Designing a nanobody against a NIPSNAP domain protein

Our target is a NIPSNAP domain-containing protein from Actinomycetes, possibly a single domain of a longer chain. The site spans helices, strands and loops, and mixes charged side chains with nonpolar ones.

Here is the target: MPATTQVRTYTVREGLLDEWVRRWQEEIVPLRLKFGFCLGGAWIDRERHHFIWEISFEGPETFAERNRHYWDSPEREAMALNPEDYLLSTDVREVTRVY

And here is the starting binder, a nanobody: QVQLVESGGGLVQAGGSLRLSCAASGFTVSKHTMAWFRRAPGKEREFVAYIRGSRAITEYTDSVKGRFTISRDHAKNTVSLQMNSLRPEDTAVYYCAKKLSIESPEYSYWGQGTRVTVSA

A model of the two together, with the target as the first chain:
């Protein structure tokens, strides 16, 4: 299957941005890599309380199918980080690399 | 595997009350956005209420505010919908739903529904 790339922009609850970044790096990144995702850049926009990152997948199944496996996994369910406690909103866009 | 089983529907006269329950298995209810939707005869399924996060943040569609309360029980791993001051227009099949993840715009897991009929 062709690679699918998403750019994700999260609005993080005020006061929690630095903690979100730390826990994202410690807990989310390793598990996403274990499930075969490739991670691109990650950035913050501190004035808007945004966390922005890139995630992609190329494999025998679709991004959506692998993402469902990730979220349904015992490892993700056991993860202490609950994004529901940090994120006010999310914006997920499928994008095509041009450079 | 995720399973959602609704119960508590039935026939009730206008002005009455019902409490719907959704038993969840395969995941921890408090870690996810959980919602109730309903589908009235001849209409599309519509959002009723959700509950999310460790602080139990809730939202309701306007037509049920002040009458319906969504809640959850950690020990039983259930989500409930307390429906008071019921009106005939509340007649519908009520569905419990779970989002796959916070970044998903759609609910990915659904129960089979429980029917609520409110007689005039």
């Amino acid at each position: 299957m062709p690679a699918t790339t998403q750019v994700r922009t999260y609005t993080v609850r005020e006061g929690l941005l630095d903690e979100w970044v730390r826990r994202w790096q410690e807990e989310i990144v390793p598990l996403r890599l274990k499930f075969g995702f490739c991670l691109g850049g990650a950035w913050i926009d501190r004035e808007r309380h945004h966390f922005i990152w890139e995630i992609s997948f190329e494999g025998p199944e679709t991004f959506a199918e692998r993402n469902r496996h990730y979220w349904d996994s015992p490892e993700r369910e056991a993860m202490a980080l609950n994004p529901e406690d940090y994120l006010l909103s999310t914006d997920v866009r499928e994008v095509t690399r041009v450079y | 595997q995720v399973q959602l089983v609704e119960s508590g529907g039935g026939l009730v006269q206008a002005g009455g009350s019902l409490r719907l329950s959704c038993a969840a298995s395969g995941f921890t209810v408090s870690k996810h956005t959980m919602a109730w939707f309903r589908r009235a005869p001849g209409k599309e399924r519509e959002f009723v209420a959700y509950i999310r996060g460790s602080r139990a943040i809730t939202e309701y569609t306007d037509s049920v505010k002040g009458r319906f309360t969504i809640s959850r029980d950690h020990a039983k791993n259930t989500v409930s919908l307390q429906m008071n001051s019921l009106r005939p227009e509340d007649t519908a099949v009520y569905y419990c739903a779970k989002k796959l993840s916070i970044e998903s715009p759609e609910y990915s897991y659904w129960g089979q529904g429980t029917r609520v009929t409110v007689s005039a």

Every structure and effect on binding here is a model's prediction, presumably a reasonable guess, but not a measurement. Numbering is sequential along each chain rather than an antibody scheme, and replacements are always in the binder.

At the start, the binder's CDR1 loop hydrogen-bonds to target Glu77 and Glu84, and CDR2 meets target Glu84 and Asp85. CDR3 lies across target Arg68 and Trp71 and reaches Arg8 and Arg32. This design is our first lead, and each mutant is built from the current lead and compared with it.

1. We begin with Phe27→Leu + Gly53→Asp + Ser54→Gly, which underperforms in silico. Binder Asp53 gains a salt bridge to target Arg13 and a backbone hydrogen bond to Glu84, but sits near the like-charged Asp85. Binder Gly54 has no side chain to bond with that aspartate, and binder Arg52 loses its salt bridge to target Glu84. Position 27 stays peripheral. We cannot divide the blame.

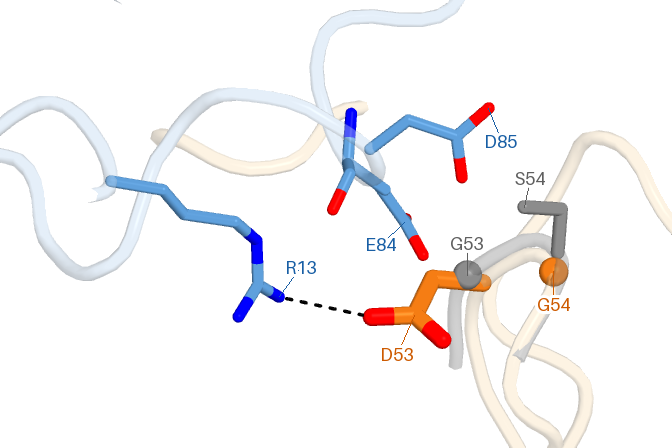
Gly53→Asp and Ser54→Gly near target Arg13, Glu84 and Asp85, with old side chains gray, new ones orange and target residues blue. Dashes in these pictures mark polar contacts in a single prediction; the text follows the consensus of the predictions, so the two can differ.

2. Ser54→Asn + Ser101→Glu gives a predicted loss. Binder Asn54 keeps the hydrogen bonds to target Asp85, and Glu101 finds target Arg8, Asn67 and Trp71. But the binder's existing Glu103 lets go of target Arg32 and Trp71, so the neighboring carboxylates may be competing for one site.

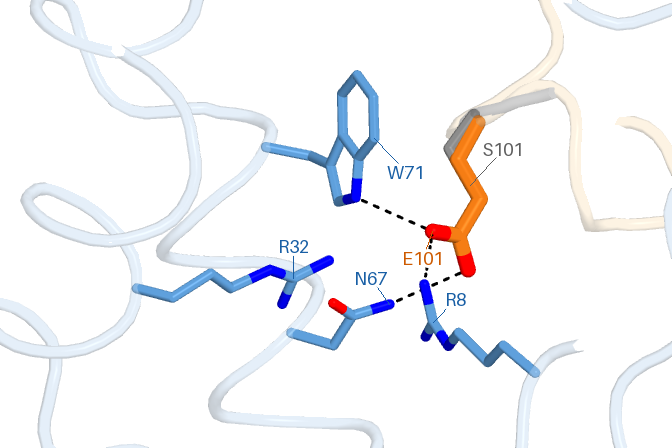
Ser101→Glu with target Arg8, Arg32, Asn67 and Trp71.

3. Phe27→Tyr + Gly53→Gln + Leu100→Tyr scores far below the current lead. Beforehand, binder Leu100 rests against target Arg68 and Trp71, while the other two positions only graze the surface. The mutant cannot be placed reliably on the target, so we have no new contacts to explain the result.

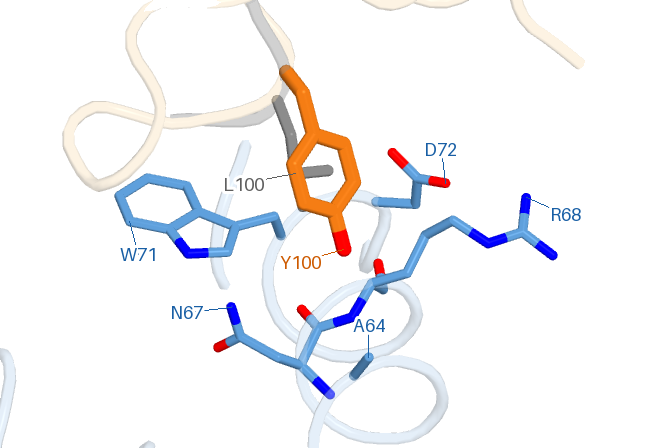
Leu100→Tyr with target Asn67, Arg68, Trp71 and Asp72.

4. With Ile102→Arg alone, predicted affinity decreases sharply. The isoleucine nestles among target Pro83, Glu84 and Leu87. Arginine gains a salt bridge to Glu84 and a bond to the backbone of target Leu88, but leaves the proline and leucine. New polar contacts apparently cannot repay that lost nonpolar fit.

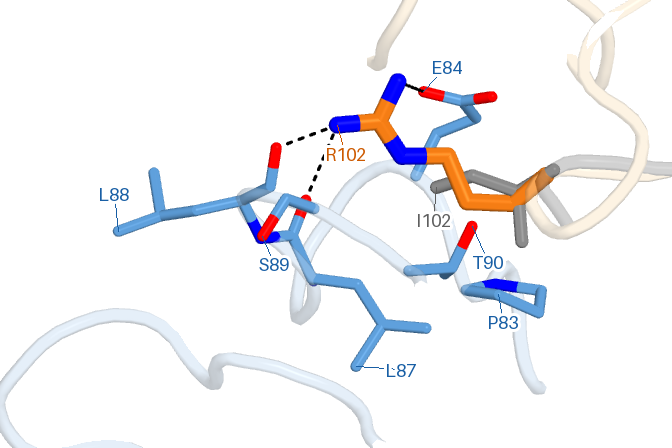
Ile102→Arg among target Pro83, Glu84, Leu87 and Leu88.

5. Arg52→His + Tyr109→Asp is computed to be unfavorable. The shorter histidine gives up arginine's salt bridge and hydrogen bond with target Glu84. Binder Asp109 loses tyrosine's bonds to target Arg68 and Asp72, and puts a negative charge beside the latter. Either change could account for the loss.

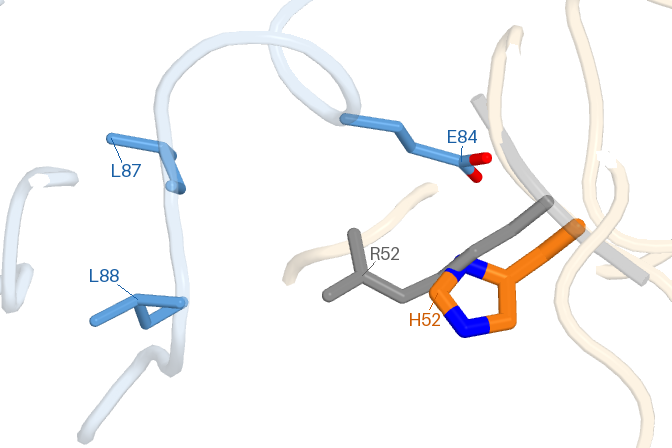
Arg52→His beside target Glu84, Leu87 and Leu88.

6. Gly53→Asp + Ser101→Gly + Ile102→Val outperforms the current lead in silico. Binder Asp53 settles against target Glu84 and Asp85 despite their charge, bonding to Glu84 through its backbone, though binder Arg52 loses its salt bridge. Gly101 largely withdraws from target Trp71, while Val102 reaches that ring and keeps isoleucine's partners. Smaller side chains may help CDR3 seat itself, but the credit belongs to the set, and we carry all three forward.

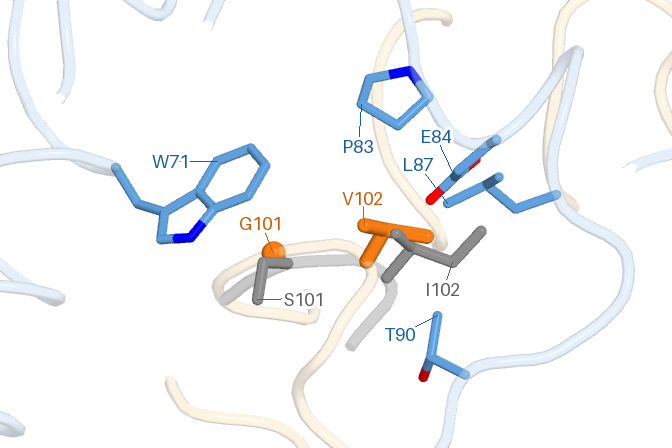
Ile102→Val and Ser101→Gly with target Trp71, Pro83, Glu84 and Leu87.

7. Thr28→Arg + Arg55→Phe + Gly101→Ser scores below our new lead. Binder position 28 keeps its backbone bond to target Glu77, and Ser101 returns to target Trp71. Phe55 removes a like charge near target Arg13 but finds no lasting partner. Binder Asp53 and Glu103 also fit less closely against target Asp85 and Arg8, respectively, which may contribute.

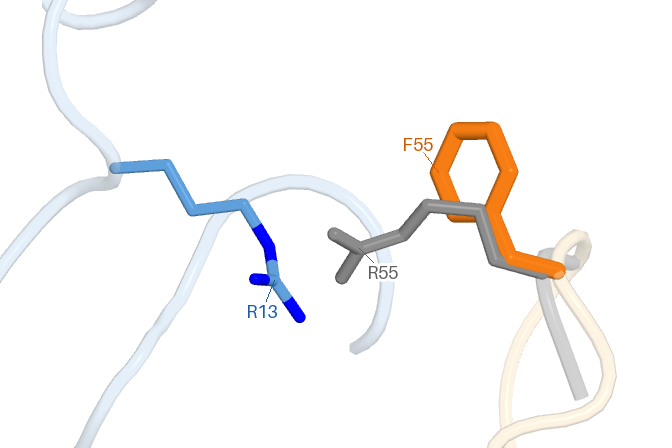
Arg55→Phe near target Arg13.

8. Asp53→Ala + Ser108→Asp + Tyr109→Asn brings a large predicted loss. Alanine keeps the backbone bond to target Glu84 but loses the close fit against Glu84 and Asp85. Binder Asn109 drops the hydrogen bonds to target Arg68 and Asp72, and Asp108 brings a like charge toward the latter. Disturbing CDR2 and CDR3 together may explain the size of the drop.

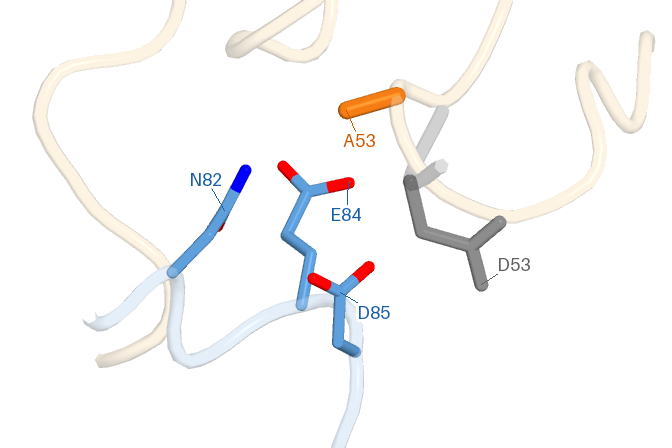
Asp53→Ala with target Asn82, Glu84 and Asp85.

9. Next comes Arg55→Val + Val102→Ile, and predicted affinity decreases. Binder Ile102 gains contact and a backbone bond with target Thr90 but leaves Trp71, while Val55 has no stable partner. This fits a preference for valine at 102, although losing Arg55 could matter just as much.

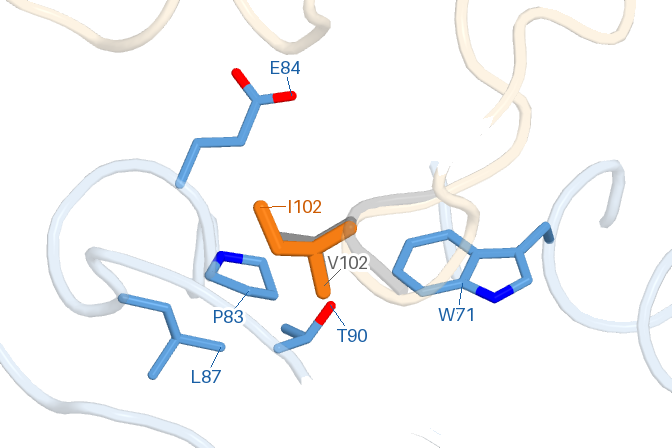
Val102→Ile among target Trp71, Pro83, Leu87 and Thr90.

10. Thr33→Arg scores about level with the current lead. Threonine's hydrogen bonds to target Glu84 give way to a salt bridge, and binder Asp53 loses its backbone bond to the same glutamate. It looks like an even trade, and we keep Thr33.

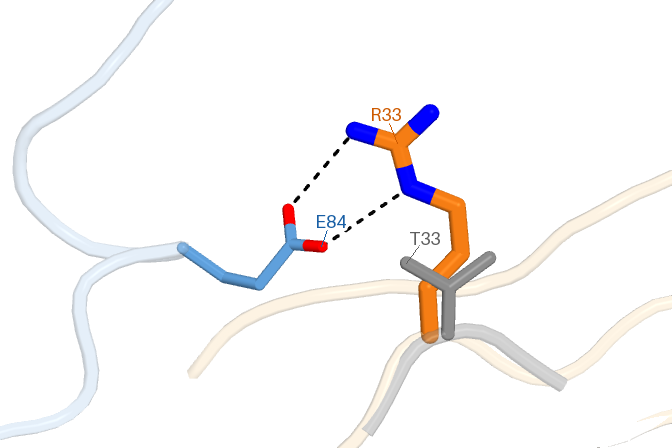
Thr33→Arg beside target Glu84.

11. Glu103→Leu is computed to be strongly unfavorable. The glutamate forms salt bridges with target Arg8 and Arg32 and hydrogen bonds with Asn67 and Trp71. Leucine can do none of this, and leans on target Tyr10 and Thr90 instead. Because the replacement stands alone, it is good evidence that this basic, polar spot favors a carboxylate.

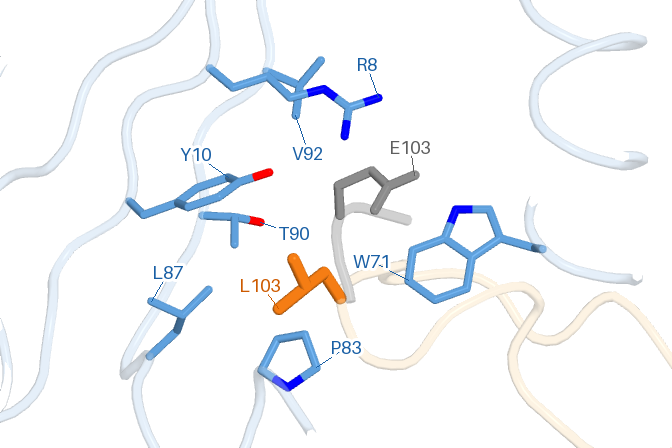
Glu103→Leu with target Arg8, Tyr10, Trp71 and Thr90.

12. Glu103→Asp yields a predicted gain. Aspartate keeps the salt bridges to target Arg8 and Arg32 and the bonds to Asn67 and Trp71, giving up contact with Val92. No new contact explains the gain; perhaps the shorter side chain holds the same partners while sacrificing less flexibility. Asp103 joins the current lead.

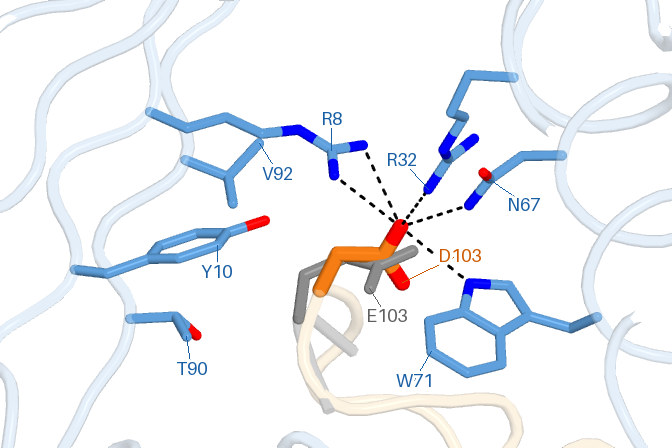
Glu103→Asp with target Arg8, Arg32, Asn67, Trp71 and Val92.

13. Ser108→Asp leaves predicted affinity essentially unchanged. We might expect an acid to pair with target Arg68, but like the serine it only brushes that residue. The position seems too peripheral for the charge to pay off, and Ser108 stays.

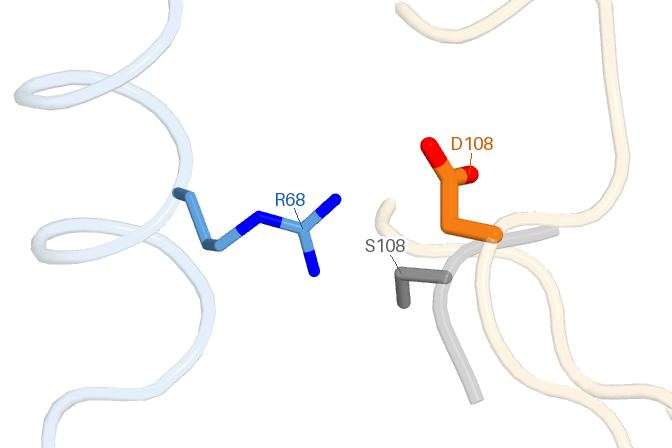
Ser108→Asp near target Arg68.

14. Arg55→Phe + Leu100→Tyr + Asp103→Glu underperforms by a wide margin in silico. Binder Phe55 loses touch with target Arg13, while Tyr100 and Glu103 keep their predecessors' partners, and Val102 slips off target Leu87. Undoing the favorable aspartate probably costs something, and tyrosine's bulk may shift the loop, but the contacts do not fully explain so large a drop.

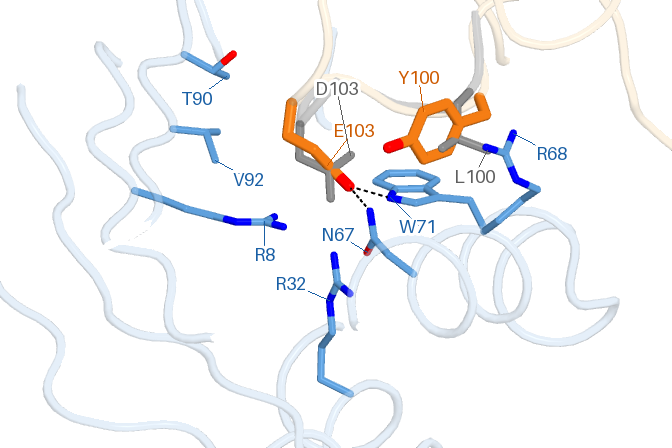
Asp103→Glu and Leu100→Tyr with target Arg8, Arg32, Arg68 and Trp71.

15. For Asp53→Glu + Gly101→Ala + Asp103→Ser, the predicted loss is large. No dependable arrangement of the complex emerges. Removing the charge that pairs with target Arg8 and Arg32 is the natural suspect, given the leucine result at 103, but the other replacements may contribute.

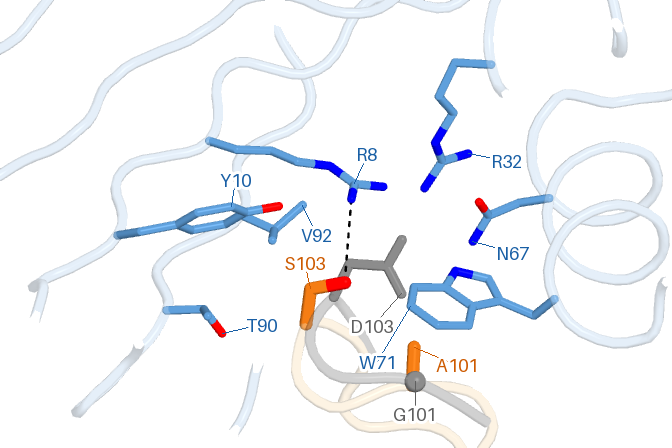
Asp103→Ser and Gly101→Ala with target Arg8, Arg32, Asn67 and Trp71.

16. Thr33→Arg returns, now alongside Asp103, and is computed to be roughly neutral. Again a salt bridge to target Glu84 replaces threonine's hydrogen bonds, and again binder Asp53 loses its backbone bond there. The exchange appears to balance out, so the current lead stands.

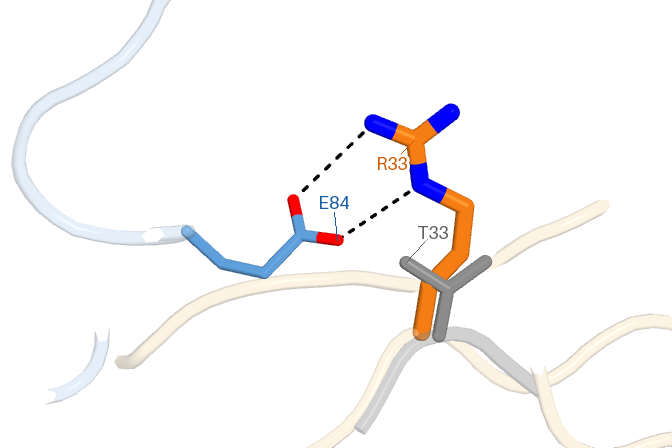
Thr33→Arg with target Glu84.

17. With Ala56→Gly + Tyr109→Leu, predicted affinity increases. Binder position 56 has no persistent contact before or after, and Leu109 gives up tyrosine's hydrogen bond and contact with target Asp72. These contacts do not explain the gain, which might come from how the loops settle. Both replacements go forward.

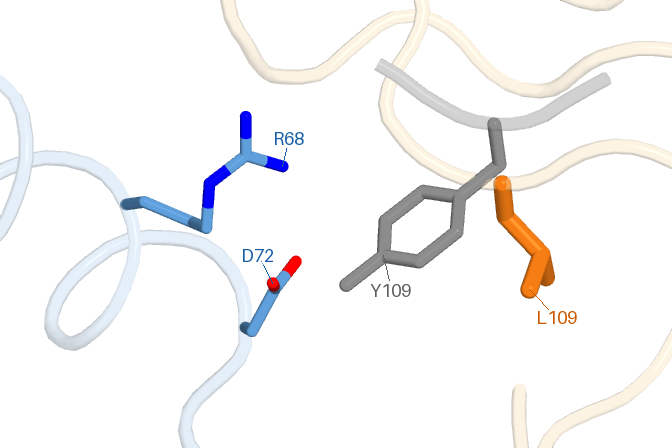
Tyr109→Leu near target Arg68 and Asp72.

18. Ser108→Tyr scores below the current lead. Serine only skims target Arg68 and Asp72, whereas tyrosine lies against them and hydrogen-bonds to Asp72. The added contacts do not account for a loss; possibly the ring crowds this edge or screens charged groups from water.

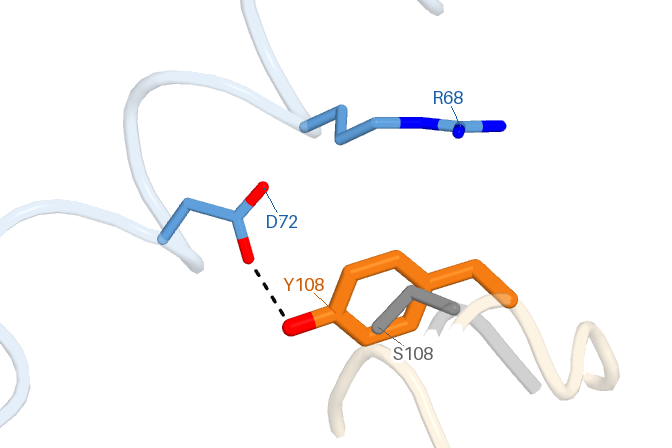
Ser108→Tyr beside target Arg68 and Asp72.

19. Ser54→Asn + Leu100→His + Ser108→Tyr is computed to be highly unfavorable. Binder Asn54 loses serine's side-chain bond to target Asp85, and His100 keeps target Trp71 but releases Arg68. Tyr108 again reaches target Arg68 and Asp72. It gives a loss by itself, and the other replacements probably deepen it.

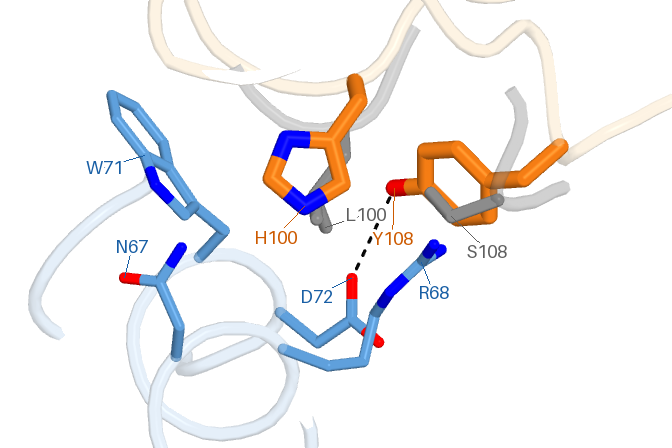
Leu100→His and Ser108→Tyr with target Arg68, Trp71 and Asp72.

The best design overall is therefore mutant 17, carrying Gly53→Asp + Ala56→Gly + Ser101→Gly + Ile102→Val + Glu103→Asp + Tyr109→Leu. It scores far above the start, and its interface is predicted with confidence.

Here is its sequence: QVQLVESGGGLVQAGGSLRLSCAASGFTVSKHTMAWFRRAPGKEREFVAYIRDSRGITEYTDSVKGRFTISRDHAKNTVSLQMNSLRPEDTAVYYCAKKLGVDSPEYSLWGQGTRVTVSA

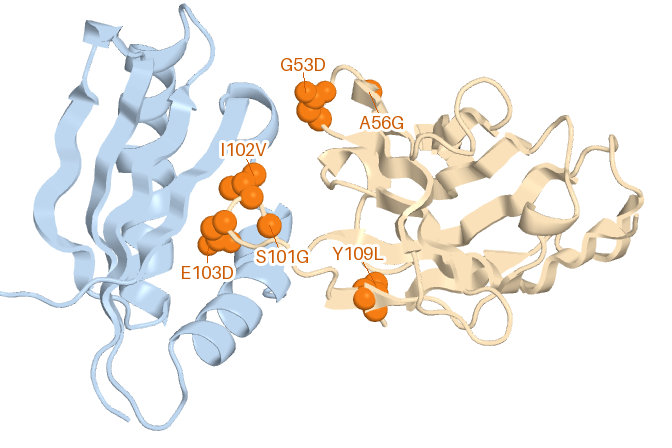
The whole final complex, with the target pale blue, the binder pale orange and side chains that differ from the start as orange spheres.

So what does this target want? Most clearly, the predictions favor a carboxylate at binder position 103, facing target Arg8, Arg32, Asn67 and Trp71, with aspartate ahead of glutamate. Beside it they favor a compact nonpolar side chain at 102, against target Trp71 and Pro83. Valine comes out ahead there in company with Gly101 and Asp53. Leucine remains the choice at 100, over target Arg68 and Trp71, although its alternatives appear only in combinations.

The rest of the modelled interface is largely polar. Binder Thr28, Lys31 and His32 hydrogen-bond to target Glu77; binder Thr33, Arg52 and Asp53 gather around target Glu84; binder Ser54 holds target Asp85; and binder Glu106 pairs with target Arg68. Arginine at 33 offers no predicted advantage, and position 109 need not touch the target.

The predictions argue against removing the charge at 103, putting arginine at 102, or putting tyrosine at 108. More tentatively, since other replacements accompany them, they disfavor a ring at 100, another acid at 101, and the loss of Arg52 or Arg55. Overall, they favor a compact CDR3 tip with well-matched chemistry over larger side chains that simply add contacts.